User: The target is a ubiquitin-like domain-containing protein from Cyprininae.

Target sequence: MGKIMAFQVRVRVNKNEVKVLSVASSSEEFEKFTIGDLKTRALSFFPSVNDPDRLRVIFGPNELEDSQTFESCDIEHLSVLIIVLQVPGGRGTV

Starting minibinder: QKRKEISEEFKKEAVELIEKFEDSMSDEVDNQIYYDFFDMVKAKSKKKKLELFEELLKLFKKHLSKSQYEELKKALEELYKSLQ

In silico complex, binder last:
Amino acid sequence: MGKIMAFQVRVRVNKNEVKVLSVASSSEEFEKFTIGDLKTRALSFFPSVNDPDRLRVIFGPNELEDSQTFESCDIEHLSVLIIVLQVPGGRGTV
Amino acid sequence: QKRKEISEEFKKEAVELIEKFEDSMSDEVDNQIYYDFFDMVKAKSKKKKLELFEELLKLFKKHLSKSQYEELKKALEELYKSLQ
């Protein structure tokens, strides 16, 4: 039985709130998923934000770059990813 | 090179402490600490890196207990020195 409706990650949107994101229906799609793709999907968790470039993704001790794949980052099913929001007045607003 | 390996170890230790102590912080402070921390790590300008280092120490001092602050300050100082 290979029907897992989604390969998933856990997205920590703040220190007390974790949301589950369904990423892909196959491991092959999951492994190729990029951090940029993740940011686009995770925008729904940040209702006042419409630009994925305002998000940063942290996995373990590392900030991840948009072009990296889940496979290259060793992200697995149900891995916890921390997303932080670029604050107003920092670089890259507007 | 051994200096890059040292800075990666210090980075790991600092992030682990930030995670360990985040219950003492509001969500907004926790977000700001993560954001400024990784900006400090990747900043190419020595001036910007120092500014972020000092801002992080202020945030730690303001929002952590004295013992938490001293532990995280030591970790951040070791990381900062390793990045020079």

Expert: Every structure and binding verdict here comes from computation, not measurement.

User: Binder Asn31 rests against target Val84 and hydrogen-bonds to the backbone of target Leu85. Is the N31D mutant predicted to bind worse than the start?

Expert: Yes, worse. Asp31 still touches Val84 but loses the hydrogen bond, probably because a carboxylate cannot donate one. The start remains the working design.

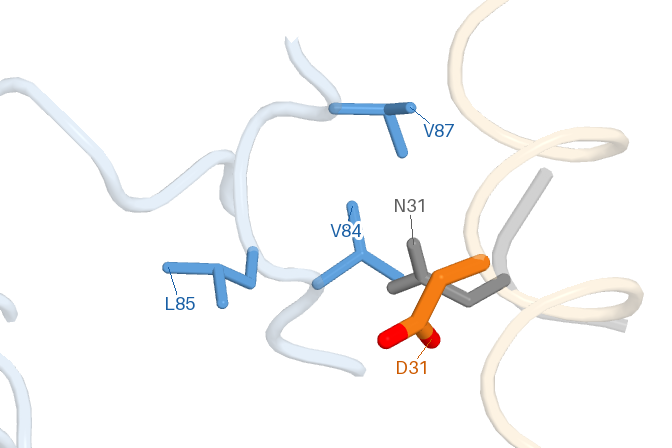
N31D beside target Val84, Leu85 and Val87, with the old side chain gray, the new orange and target residues blue. Each close-up shows one of several predicted models, with close polar atoms joined by dashes; a bond that most other predictions lack is treated as absent in the text.

User: Binder Val15 touches target Pro61, binder Glu22 and Lys42 pair with target Arg12 and Glu63, and binder Tyr35 contacts target Arg56 and Val84 through Gln86. With V15S, E22V, Y35F and K42Q together, is binding predicted to drop?

Expert: Yes, sharply, and no reliable binding arrangement emerges. Removing salt bridges may contribute, but no single mutation can be blamed.

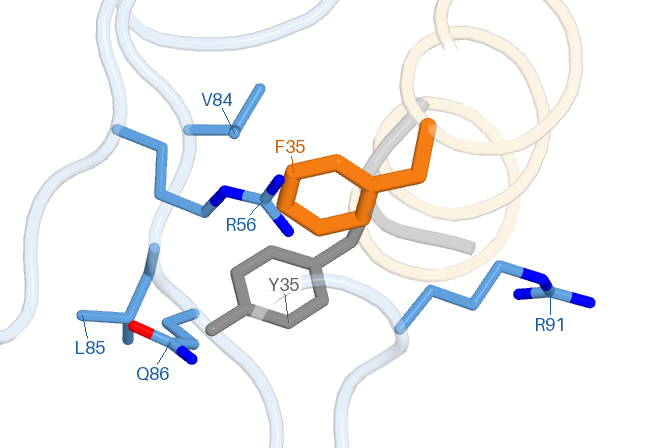
Y35F near target Arg56, Val84 and Gln86.

User: Binder Gln68, on helix 4, has no lasting target contact. How would you classify Q68H?

Expert: Predicted binding is greatly decreased. His68 makes no lasting contact either, yet binder Asn31 loses its hydrogen bond and binder Asp30 leaves target Lys15. The contacts don't explain this distant effect.

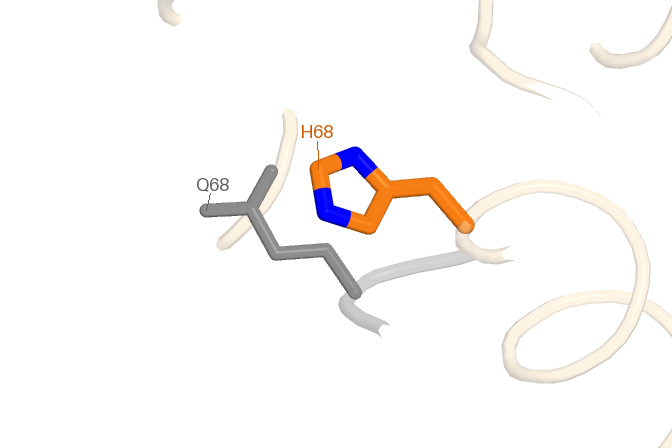
Q68H, with no target residue nearby.

User: Binder Val29, on helix 2, also lacks a regular target partner. What is expected of V29A?

Expert: Probably improved binding, so this becomes the working design. Ala29 gains no contact, though alanine's preference for helices may steady this one.

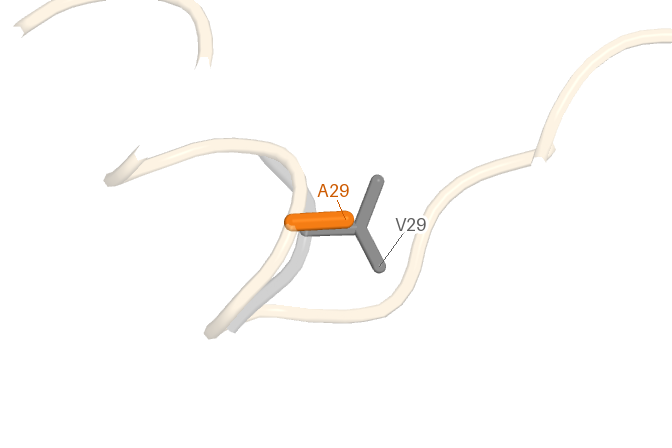
V29A, with no target residue nearby.

User: Binder Lys12, on helix 1, leans on target Pro61. Is K12L likely to be harmful?

Expert: Yes, it is predicted to hurt. Leu12 still meets Pro61, so the contacts offer no clear reason.

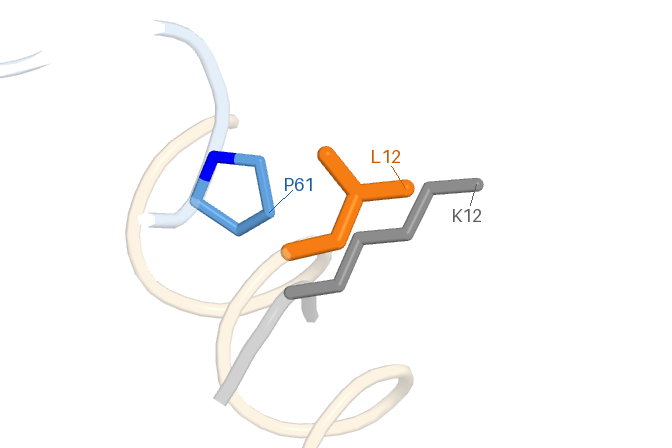
K12L beside target Pro61.

User: Binder Asp27 lies against target Asn14 and Lys15. Is D27N favourable or unfavourable?

Expert: Unfavourable, in the prediction. Asn27 keeps only Asn14, and binder Val15 leaves target Pro61. Looser packing may be responsible.

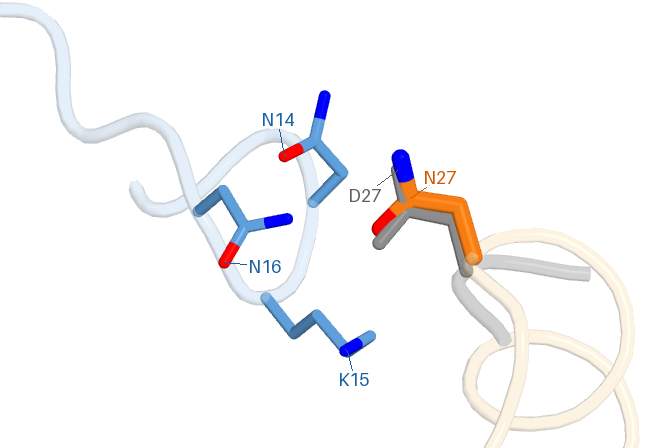
D27N near target Asn14, Lys15 and Asn16.

User: Binder Tyr35 currently touches target Leu85 and hydrogen-bonds to target Arg56, Gln86 and Gly92. Is Y35N predicted to bind worse than the working design?

Expert: No, better, and it is carried forward. Asn35 keeps the Arg56 bonds and adds one to Leu85's backbone, while binder Glu19 reaches target Ile82. A smaller polar side chain may fit here more comfortably than a ring.

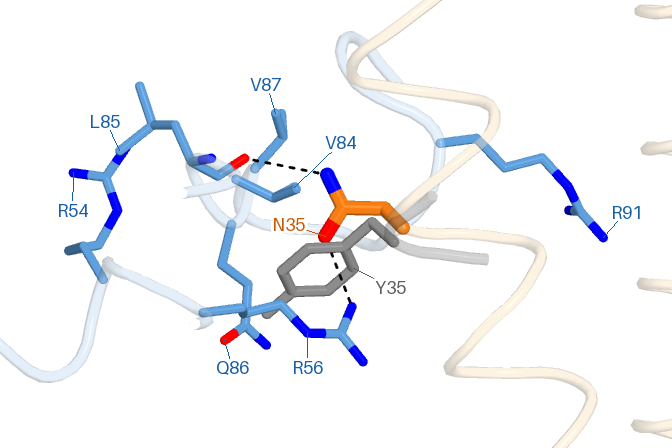
Y35N among target Arg56, Leu85 and Gln86.

User: Binder Glu8 grazes target Asn62. Assuming E8T is introduced, is binding predicted to drop?

Expert: Yes, it is. Thr8 only brushes target Pro61, and binder Val15 and Glu19 lose their packing. Branched threonine may unsettle helix 1.

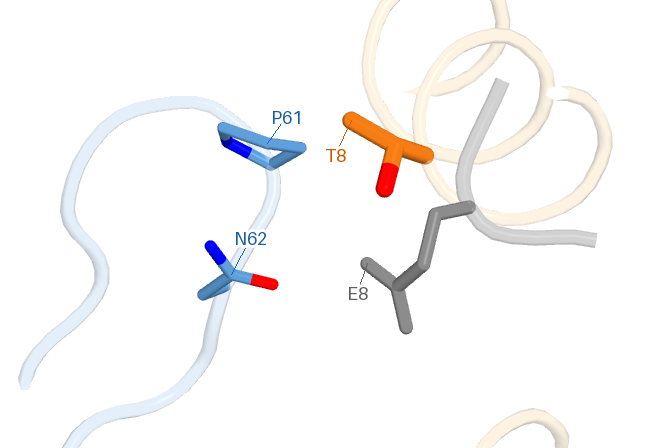
E8T near target Pro61 and Asn62.

User: Binder Asn35 hydrogen-bonds to target Arg56 and Leu85. Classify the effect of N35G.

Expert: Predicted binding is decreased. Gly35 retains only its backbone bond to Arg56. Glycine offers no side chain and may loosen helix 2.

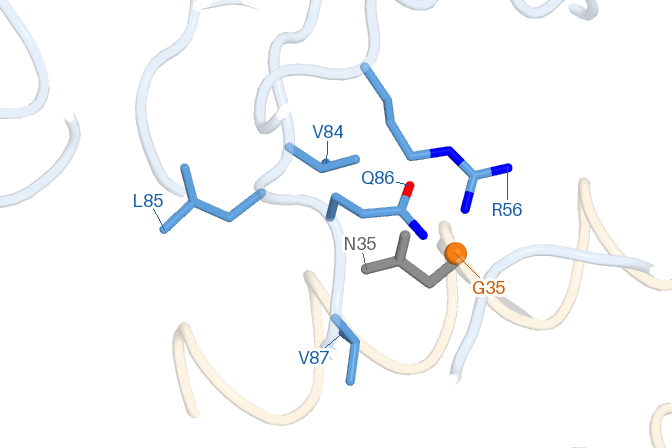
N35G near target Arg56, Val84 and Leu85.

User: Binder Glu8, Asp27 and Glu55 meet target Asn62, Asn14 and Arg91 respectively, and binder Asn35 bonds to target Arg56 and Leu85. What is expected of E8Q, D27K, N35E and E55A together?

Expert: Probably improved binding, and all four join the working design. Gln8 hydrogen-bonds to Asn62 and Lys27 stays against Asn14, while Glu35 and Ala55 only skim the target. The new bond may help, but its contribution is not isolated.

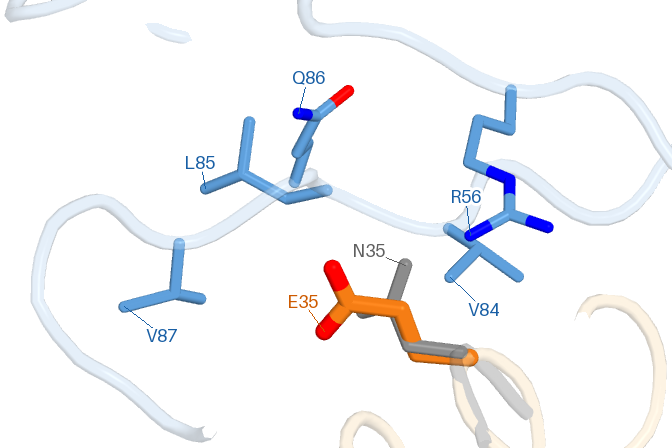
N35E near target Arg56 and Val84 through Val87.

User: Gln84, the binder's terminal residue, has no persistent target contact. Is Q84N likely to be harmful?

Expert: No, it is predicted to be neutral, presumably because Asn84 is equally uninvolved. The working design keeps glutamine.

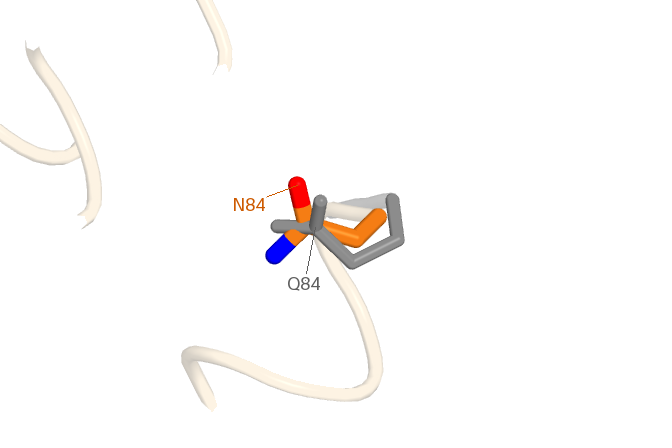
Q84N, with no target residue nearby.

User: Binder Glu35 lightly contacts target Arg56 and Val84 through Val87. Is E35N favourable or unfavourable?

Expert: Neither; predicted binding is about level, so Glu35 stays. Asn35 regains its bonds to Arg56 and Leu85, which suggests they are dispensable here and that the preceding gain comes from among E8Q, D27K and E55A.

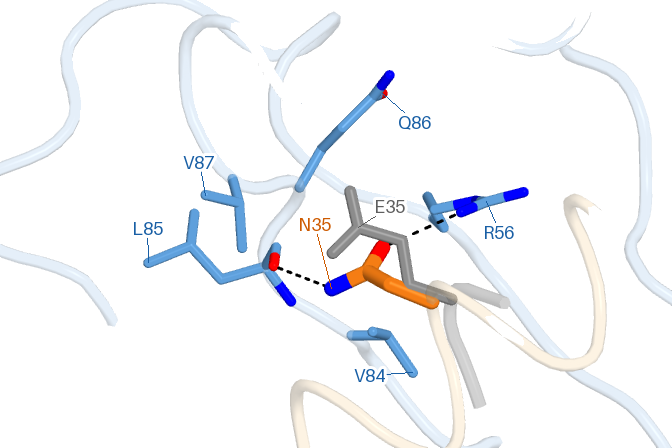
E35N near target Arg56, Leu85 and Gln86.

User: Binder Asp30 forms a salt bridge with target Arg12 and touches target Lys15. Is D30E predicted to bind worse than the working design?

Expert: Yes, worse. Glu30 keeps the bridge but loses Lys15, and binder Tyr34 slips off target Ile82. With charge unchanged, the extra length probably disturbs the fit.

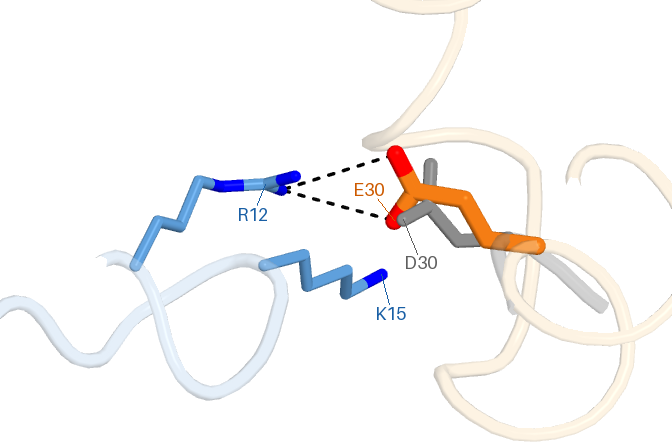
D30E beside target Arg12 and Lys15.

User: Binder Asn31 bonds to target Leu85, binder Tyr34 covers target Ile82 and Val84, and binder Phe38 sits against target Ile58 and Pro61 through Glu63. Binder Leu59 has no stable contact. With N31D, Y34F, F38Y and L59V, is binding predicted to drop?

Expert: Yes, steeply. The mutant cannot be placed on the target with confidence, and this combination alone cannot show which mutation is responsible.

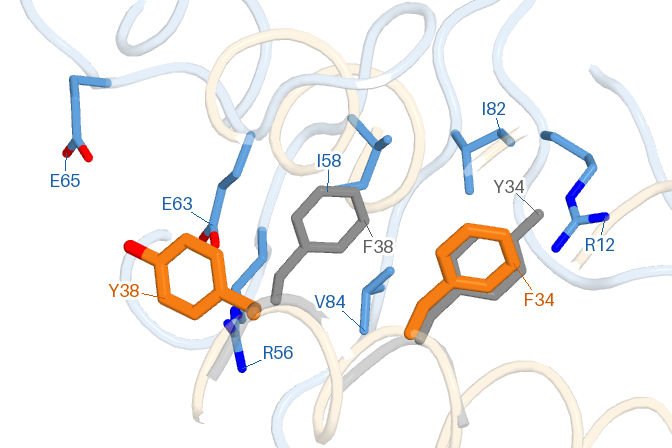
F38Y and Y34F overlaid on the working design's pose, near target Ile58, Glu63, Ile82 and Val84.

User: Take binder Phe38 alone, against target Ile58 and the Pro61 loop. How would you classify F38Y?

Expert: Predicted binding is greatly decreased, again without a trustworthy placement. Tyrosine adds only a hydroxyl, so the site probably lacks room for it or buries it without a partner.

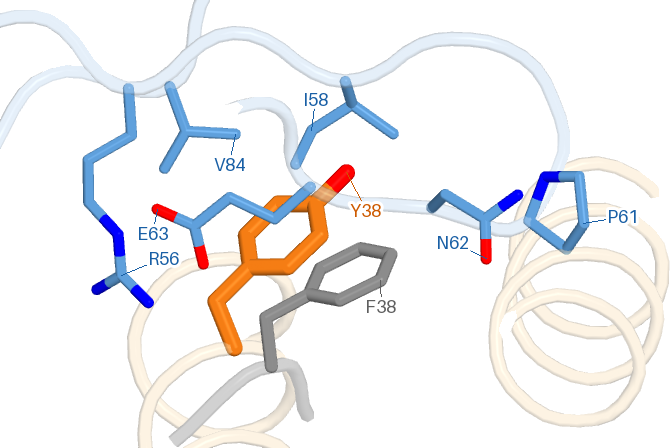
F38Y overlaid on the working design's pose, near target Ile58, Pro61, Asn62 and Glu63.

User: Binder Asn31 still bonds to the backbone of target Leu85. What is expected of N31D alone in the present working design?

Expert: Probably much diminished binding. Asp31 loses the bond and merely grazes target Val84, again suggesting that this position needs a hydrogen-bond donor.

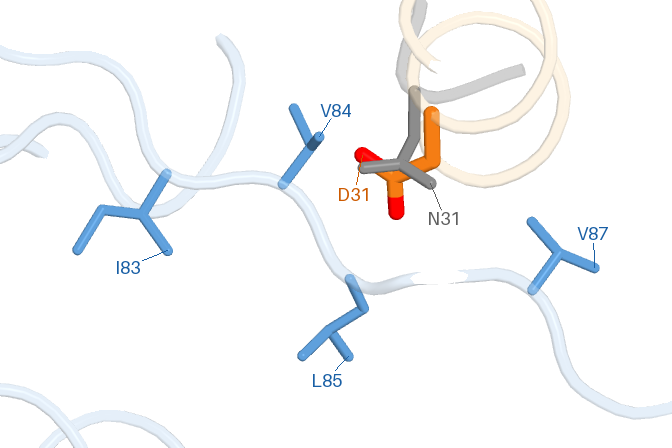
N31D near target Ile83, Val84, Leu85 and Val87.

User: Binder Gln32 rests on target Arg91. Is Q32E likely to be harmful?

Expert: Yes, predicted binding weakens. Glu32 keeps that contact and adds a backbone hydrogen bond to Arg91, but binder Lys12 leaves target Pro61. The local contacts don't explain the decline.

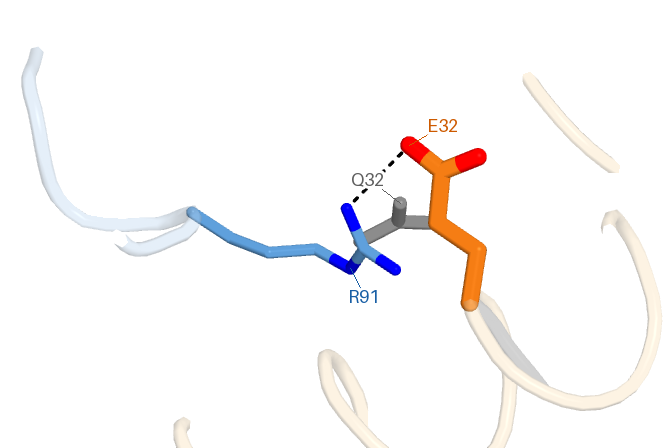
Q32E beside target Arg91.

User: Which design comes out best overall?

Expert: The one carrying E8Q, D27K, V29A, Y35E and E55A. It is predicted to bind far better than the start, with a confidently modelled interface.

Final sequence: QKRKEISQEFKKEAVELIEKFEDSMSKEADNQIYEDFFDMVKAKSKKKKLELFEALLKLFKKHLSKSQYEELKKALEELYKSLQ

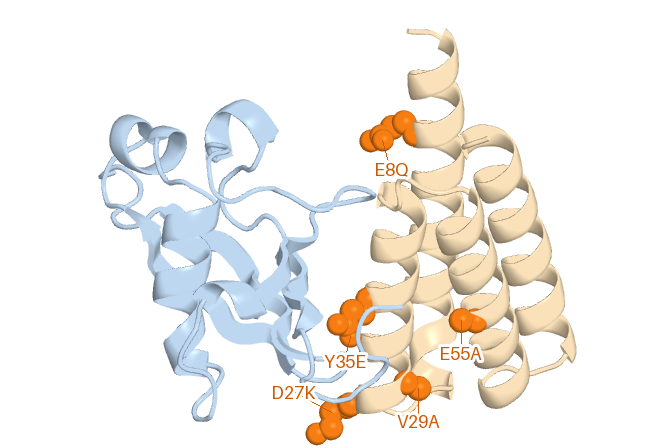
The final complex, with the target pale blue, the binder pale orange and side chains that differ from the start as orange spheres.

User: What does this target want from a binder?

Expert: The predictions favour an interface centred on binder helix 2. The clearest preferences are a plain aromatic ring, Phe38, against target Ile58 and Pro61, and an amide, Asn31, at the backbone of target Leu85. A short acid, binder Asp30, suits target Arg12.

Around these, binder Tyr34 covers hydrophobic target Ile82 and Val84. Binder Glu22, Asp36, Asp39 and Lys42 pair with target Arg12, Arg91, Arg56 and Glu63 respectively, and binder Gln8 and Lys11 hydrogen-bond to target Asn62. These roles are modelled, but their individual worth is not established.

Elsewhere in the binder, the predictions favour Ala29, Lys12 over leucine, and a mid-sized polar residue such as Asn or Glu at 35. They disfavour tyrosine at 38, aspartate at 31, glutamate at 30 or 32, glycine at 35, threonine at 8, asparagine at 27 and, even away from the interface, histidine at 68.